The target is a LysR family transcriptional regulator from Planctomycetaceae bacterium; the sequence shown may be one domain of it. LysR family proteins regulate transcription by binding DNA. The binder is a nanobody, and numbering runs sequentially along each chain. Structures and effects alike are computed, the effects by comparing how a structure prediction model rates each interface; nothing here is measured.

Target sequence: MTATKSSNMPMTVRPRVKLWLESQEESVLCSGLCSMLRAVEETGSIKHAAKQVDRSYRFVWARIKEAEEALGQTLVETQVGGSGANRSELTDLARDLLREFDDLRSEVYHLVDNVFTKRLNKTLSKHQRPK

Starting design: QVQLQESGGGLVQAGGSLRLSCAASGSSSKVNAQGWYRQAPGKLRELVAAIYTKKTGFYADSVKGRFTISRDNAKNTVYLQMNSLKAEDTAVYYCNAYLFDDDDYRSYWGQGTQVTVSS

The starting design has no pose the model is sure of, so its contacts can't be read. Its third binding loop, CDR3, carries a run of four acids, D101 to D104, between F100 and Y105. Each candidate below changes the best design so far, which at first is this one.

Q: F100 sits in CDR3, just before the acidic run. What does the replacement F100→V do?

A: Predicted affinity is lower, and the starting design stays the best so far. Neither version settles into a trustworthy pose, so the contacts can't explain the drop. All that is certain is that valine is much smaller than phenylalanine and has no ring.

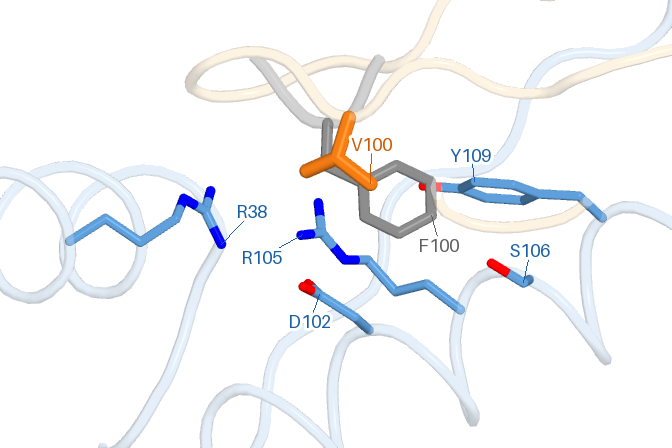
Close-up of F100→V, with the old side chain gray, the new one orange and the target's R38, D102, R105, S106 and Y109 blue. Each close-up shows one of several predicted models, with close polar atoms joined by dashes; the description keeps to bonds found in a majority of the models.

Q: At the same CDR3 position, what does F100→L do?

A: Predicted affinity is much higher, and this candidate becomes the best design so far. A readable pose now appears, with the binder's L100 packed against the target's D102, R105 and Y109. Leucine is slimmer than phenylalanine but reaches further than valine, so an intermediate greasy side chain probably fits best here.

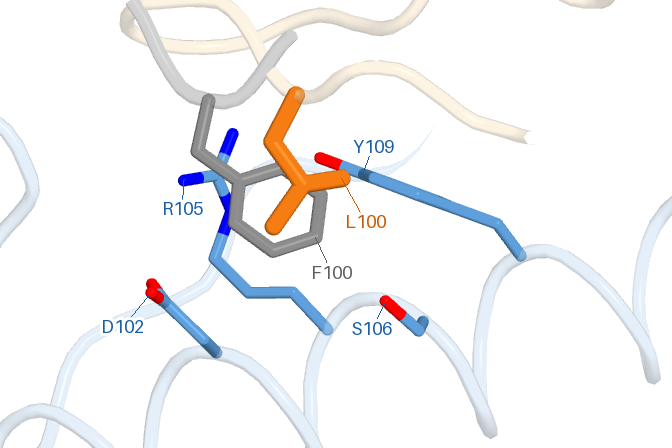
Close-up of F100→L with the target's D102, R105, S106 and Y109.

Q: N32 lies in CDR1, the first binding loop. How does N32→R fare?

A: It fares badly: predicted affinity is much lower, and the replacement is dropped. The binder's N32 only grazes the target's D102 and S106, yet with arginine the confident pose is gone. An acid nearby might seem to invite a positive charge, but this spot may need a side chain that is polar and uncharged.

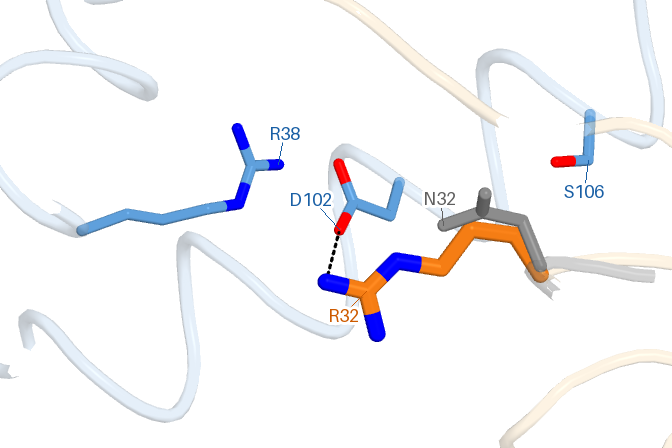
Close-up of N32→R with the target's R38, D102 and S106.

Q: Y105 follows the acidic run in CDR3. What is the effect of Y105→R?

A: Predicted affinity is higher, so R105 is carried forward. The tyrosine hydrogen-bonds to the target's R14 and D113 and packs on Y109. Arginine keeps the packing and forms a salt bridge with D113, which probably outweighs its closeness to the like-charged R14. Elsewhere, the binder's K54 now packs on R99, while its K55 loses a salt bridge with E107.

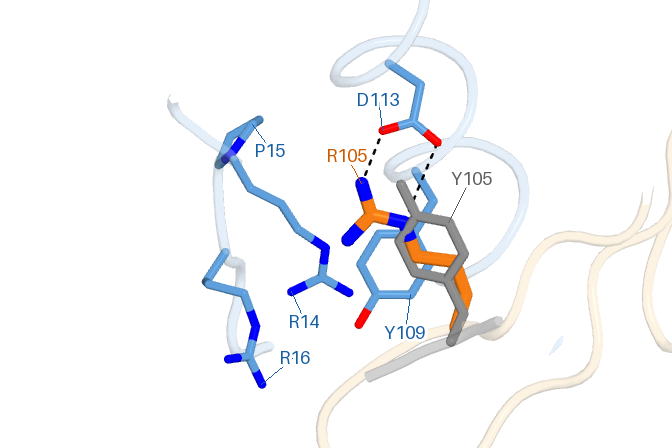
Close-up of Y105→R with the target's R14, P15, R16, Y109 and D113.

Q: Two replacements come together: A50→S in CDR2, the second binding loop, and D103→Y in the acidic run. What follows?

A: Much lower predicted affinity, and neither is kept. Before the change, A50 makes only slight contact with the target's H110, while the backbone of the binder's D103 hydrogen-bonds to R16. Afterwards no reliable pose remains. Tyrosine removes a negative charge near a basic residue, which may matter, but the pair can't be separated.

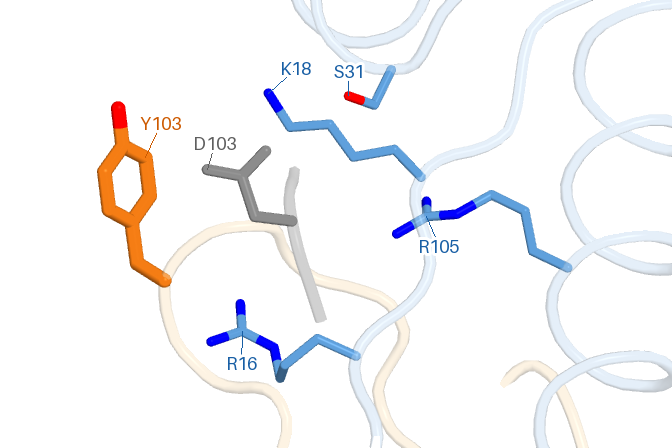
Close-up of D103→Y, laid onto the earlier design's pose, with the target's R16, K18, S31 and R105.

Q: What happens when neighboring CDR3 residues change together, D104→H and R105→K?

A: Predicted affinity falls a long way, and the best design so far stands. The binder's D104 forms salt bridges with the target's R14 and R16, and its R105 forms one with D113; the new pair has no dependable pose. Lysine keeps its positive charge, so losing the aspartate's negative one is the likelier harm, though this candidate doesn't isolate it.

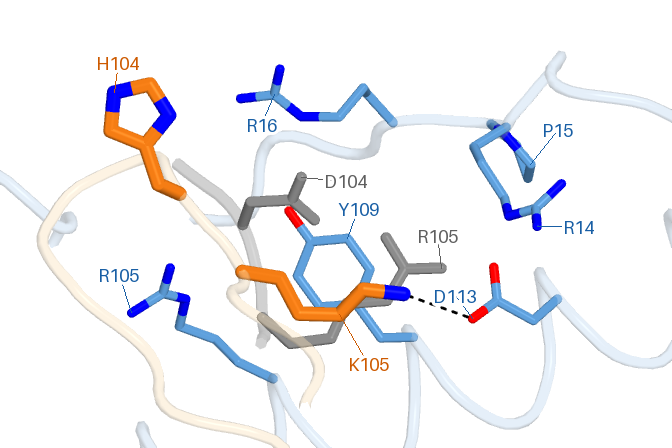
Close-up of D104→H and R105→K with the target's R14, P15, R16, R105, Y109 and D113.

Q: Back in CDR1, what does N32→L do?

A: This replacement is also rejected, with predicted affinity much lower. Asparagine's light contacts with the target's D102, D103 and S106 give way to no clear pose. Leucine is greasy where arginine is charged, and both fail, which fits a need for a neutral, polar side chain. Contacts this slight don't fully explain so large a loss.

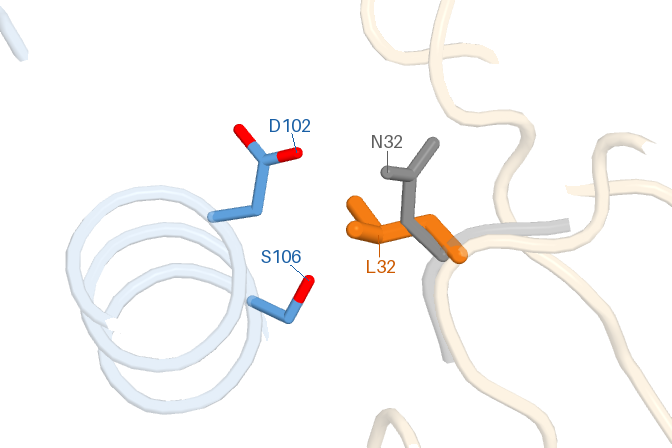
Close-up of N32→L, laid onto the earlier design's pose, with the target's D102 and S106.

Q: Q34→Y in CDR1 is paired with K54→T in CDR2. How does the candidate compare?

A: Predicted affinity is higher, and both replacements are carried forward. Y34 adds only a light touch on the target's H110. K54 gives up a salt bridge with E100, but T54 still packs on R99 and D103, and its side chain now joins its backbone in hydrogen-bonding to D103. Removing a positive charge beside R99 may help. The binder's D103, D104 and R105 also gain contacts, and the pair shares the credit.

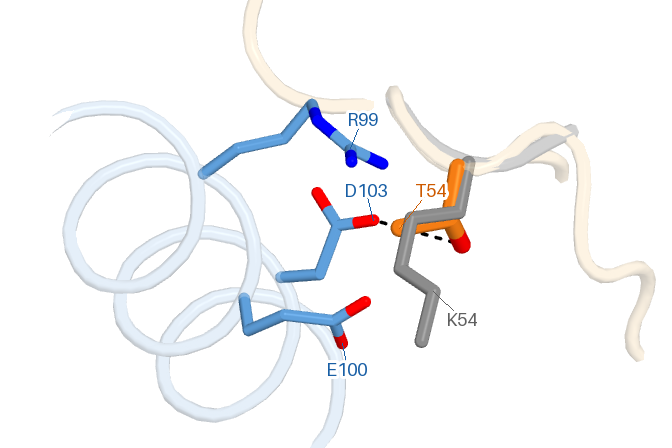
Close-up of K54→T with the target's R99, E100 and D103.

Q: Y98 stands near the start of CDR3. What does Y98→K bring?

A: Predicted affinity is much lower, so Y98 stays. Its side chain packs on the target's Y109 and H110 and hydrogen-bonds to D113 and to the backbone of Y109. With lysine there is no confident placement. A positive charge could attract D113, but it probably can't replace an aromatic ring that also carries a hydroxyl.

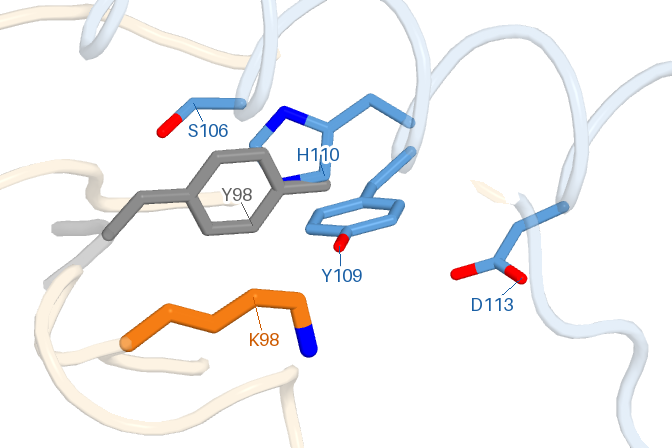
Close-up of Y98→K with the target's S106, Y109, H110 and D113.

Q: What do T54→S in CDR2 and D104→L in CDR3 do together?

A: They are set aside, because predicted affinity drops sharply. S54 keeps the hydrogen bonds to the target's D103 and the packing on R99, losing only its packing on D103. L104 still packs on R16 but loses the salt bridges with R14 and R16. A greasy side chain can't pair with those charges, so D104→L looks the costlier change, though the two aren't tested apart.

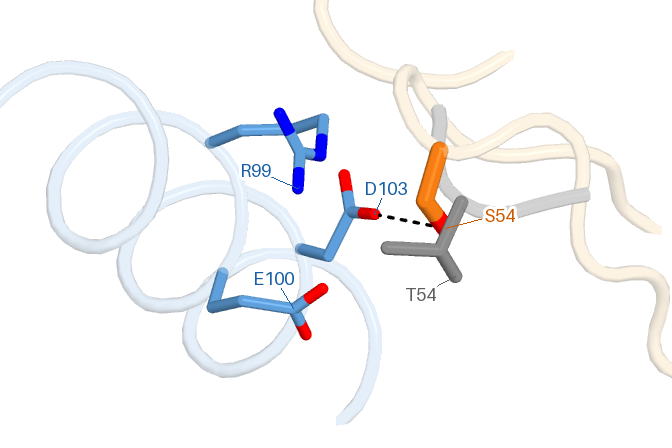
Close-up of T54→S with the target's R99, E100 and D103.

Q: Y52→F in CDR2 joins R105→Y in CDR3. With what result?

A: Predicted affinity ends up much lower, and the best design so far is unchanged. Y52 packs on the target's D103, S106, E107 and H110 and hydrogen-bonds to H110; R105 holds its salt bridge with D113. Neither replacement has a pose to read. Phenylalanine lacks tyrosine's hydroxyl and tyrosine lacks arginine's charge, so either loss could contribute.

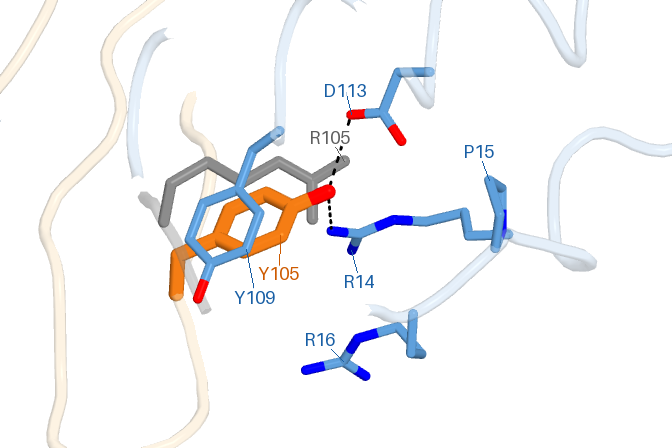
Close-up of R105→Y with the target's R14, P15, R16, Y109 and D113.

Q: What does Y98→Q do in CDR3?

A: Predicted affinity is lower, and tyrosine is kept. Glutamine only brushes the target's S106, Y109, H110 and D113, where tyrosine packs and hydrogen-bonds. It is polar but has no ring, which probably accounts for the lost packing. The binder's L44 gains packing on T117, without making up the difference.

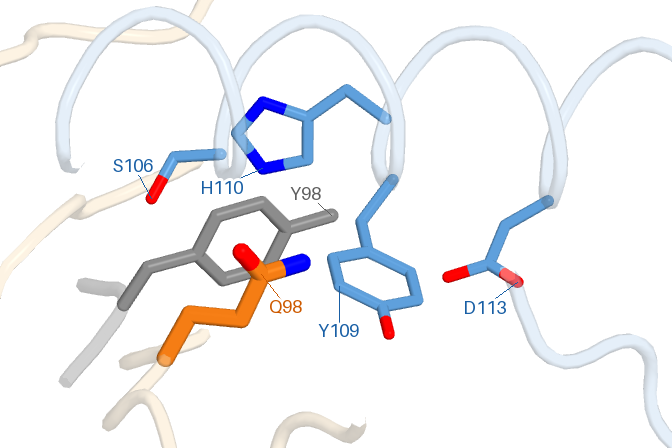
Close-up of Y98→Q with the target's S106, Y109, H110 and D113.

Q: Two neighboring acids change at once, D103→W and D104→S. What is the outcome?

A: A large drop in predicted affinity, so both acids stay. W103 keeps a backbone hydrogen bond to the target's R16 and packs on G32, but loses the packing on K18 and the hydrogen bond to S31. S104 is left with faint contact to R16 and R105, without the salt bridges to R14 and R16. Losing two negative charges beside basic residues is a likely cause, shared between the replacements.

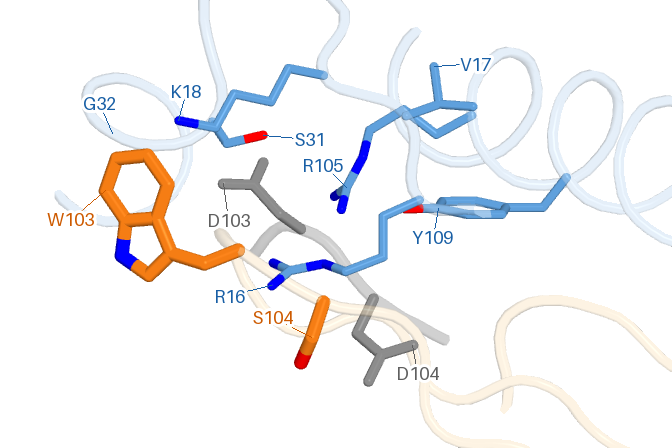
Close-up of D103→W and D104→S with the target's R16, V17, K18, S31, G32, R105 and Y109.

Q: How do T53→R in CDR2 and R105→Y in CDR3 fare as a pair?

A: Predicted affinity comes out lower, and neither is adopted. R53 keeps its backbone hydrogen bond to the target's D103 but loses the side chain's bond there and the packing on R99, perhaps because like charges repel. Y105 packs on Y109 and hydrogen-bonds to R14 and D113, without arginine's salt bridge. The shares of blame are unknown.

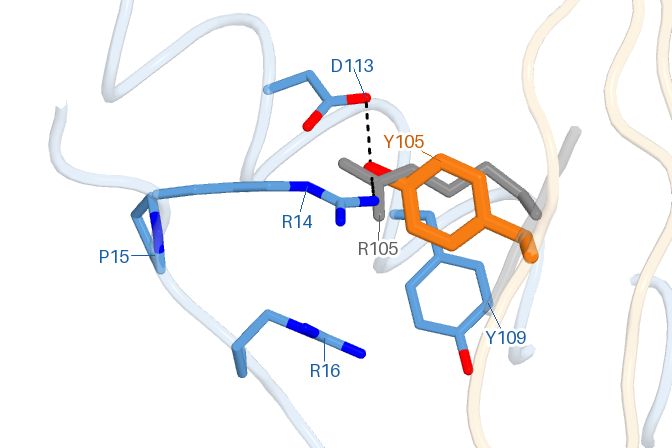
Close-up of R105→Y with the target's R14, P15, R16, Y109 and D113.

Q: What if the CDR3 tyrosine is cut back, Y98→A?

A: Predicted affinity is much lower, and the replacement is discarded. A98 has no lasting contact with the target, and the whole pose shifts. The binder's R105 also loses its hydrogen bonds to the backbone of P15 and, through its own backbone, to R14. Alanine is probably too small to fill the space the ring leaves.

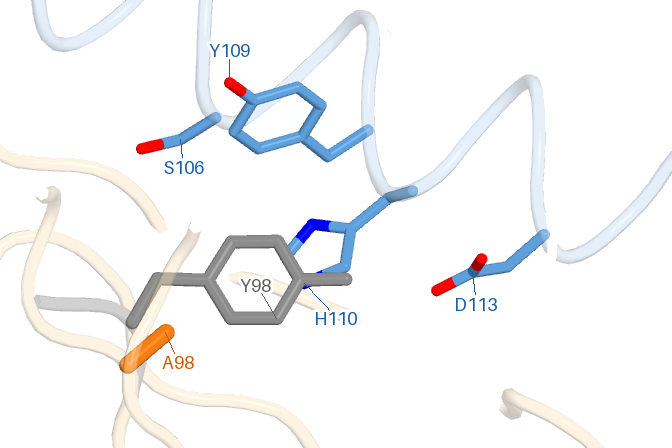
Close-up of Y98→A with the target's S106, Y109, H110 and D113.

Q: D101 opens the acidic run. What does D101→Q change?

A: Almost nothing: predicted affinity is about the same, and D101 is retained. The backbone hydrogen bond from D101 to the target's R105 fades to a slight touch. The binder's N32 gains a hydrogen bond to the target's D102, while the binder's D102 loses one to S35. These gains and losses may roughly cancel.

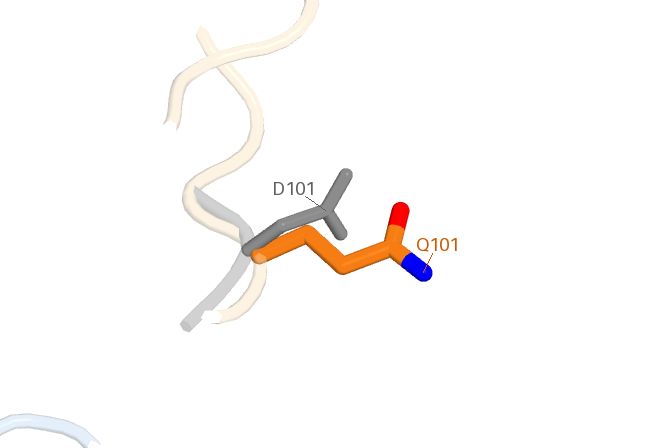
Close-up of D101→Q, with no target residue close enough to be drawn.

Q: At the CDR3 position now held by leucine, what does L100→N do?

A: It makes predicted affinity much lower, so L100 remains. Leucine's packing on the target's D102, R105 and Y109 is replaced by no confident pose at all. Asparagine is similar in size but polar, which suggests that greasiness matters here as well as size.

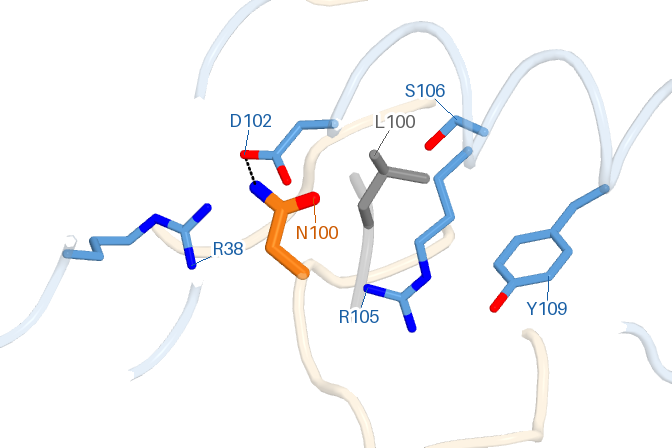
Close-up of L100→N with the target's R38, D102, R105, S106 and Y109.

Q: Y52→M in CDR2 and Y98→W in CDR3 replace two tyrosines together. What happens?

A: Predicted affinity is much lower, and both tyrosines stay. They share packing on the target's H110, and each also hydrogen-bonds to the target; the new pair yields no pose to trust. Methionine has neither ring nor hydroxyl, and tryptophan is bulkier and lacks the hydroxyl. Either could be responsible.

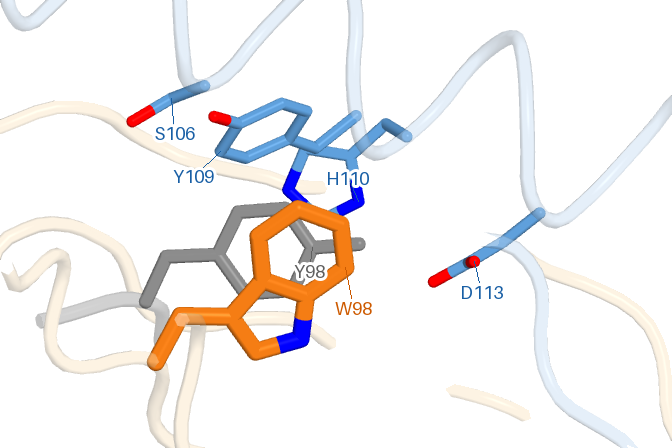
Close-up of Y98→W with the target's S106, Y109, H110 and D113.

The best design overall carries F100→L, Y105→R, Q34→Y and K54→T. Its predicted affinity is much higher than the starting design's, and its modelled interface is held with moderate confidence.

Final design: QVQLQESGGGLVQAGGSLRLSCAASGSSSKVNAYGWYRQAPGKLRELVAAIYTTKTGFYADSVKGRFTISRDNAKNTVYLQMNSLKAEDTAVYYCNAYLLDDDDRRSYWGQGTQVTVSS

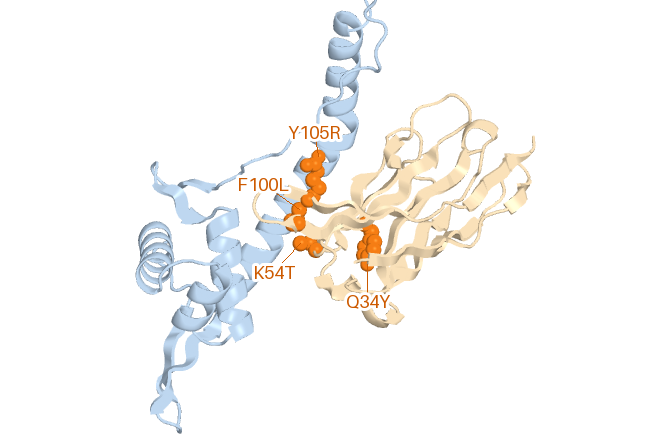
The whole final complex, target pale blue and binder pale orange, with the side chains that differ from the start as orange spheres.

Q: What does this target want from a binder?

A: The predictions favor a CDR3 that does most of the work. Position 98 wants tyrosine: lysine, glutamine and alanine each lose on their own, and tryptophan loses in a pair. Position 100 wants leucine, ahead of phenylalanine, valine and asparagine. Acids at 103 and 104 suit the target's basic stretch, R14, R16 and K18; every candidate replacing either one does much worse, though always alongside another change. Position 105 favors arginine, which pairs with D113. Tyrosine is weaker there in the one direct comparison, and lysine is tested only beside a lost acid. D101 is more forgiving, at least toward glutamine.

In CDR2, Y52 and small, hydroxyl-bearing residues at 53 and 54 suit the ground around R99, D103 and H110, but those tests are all paired. In CDR1, N32 is best left alone, since arginine and leucine both fail. What to avoid, then, is stripping negative charge from beside the basic stretch, adding positive charge near R99, and trading the tyrosine at 98 for a side chain without its ring and hydroxyl.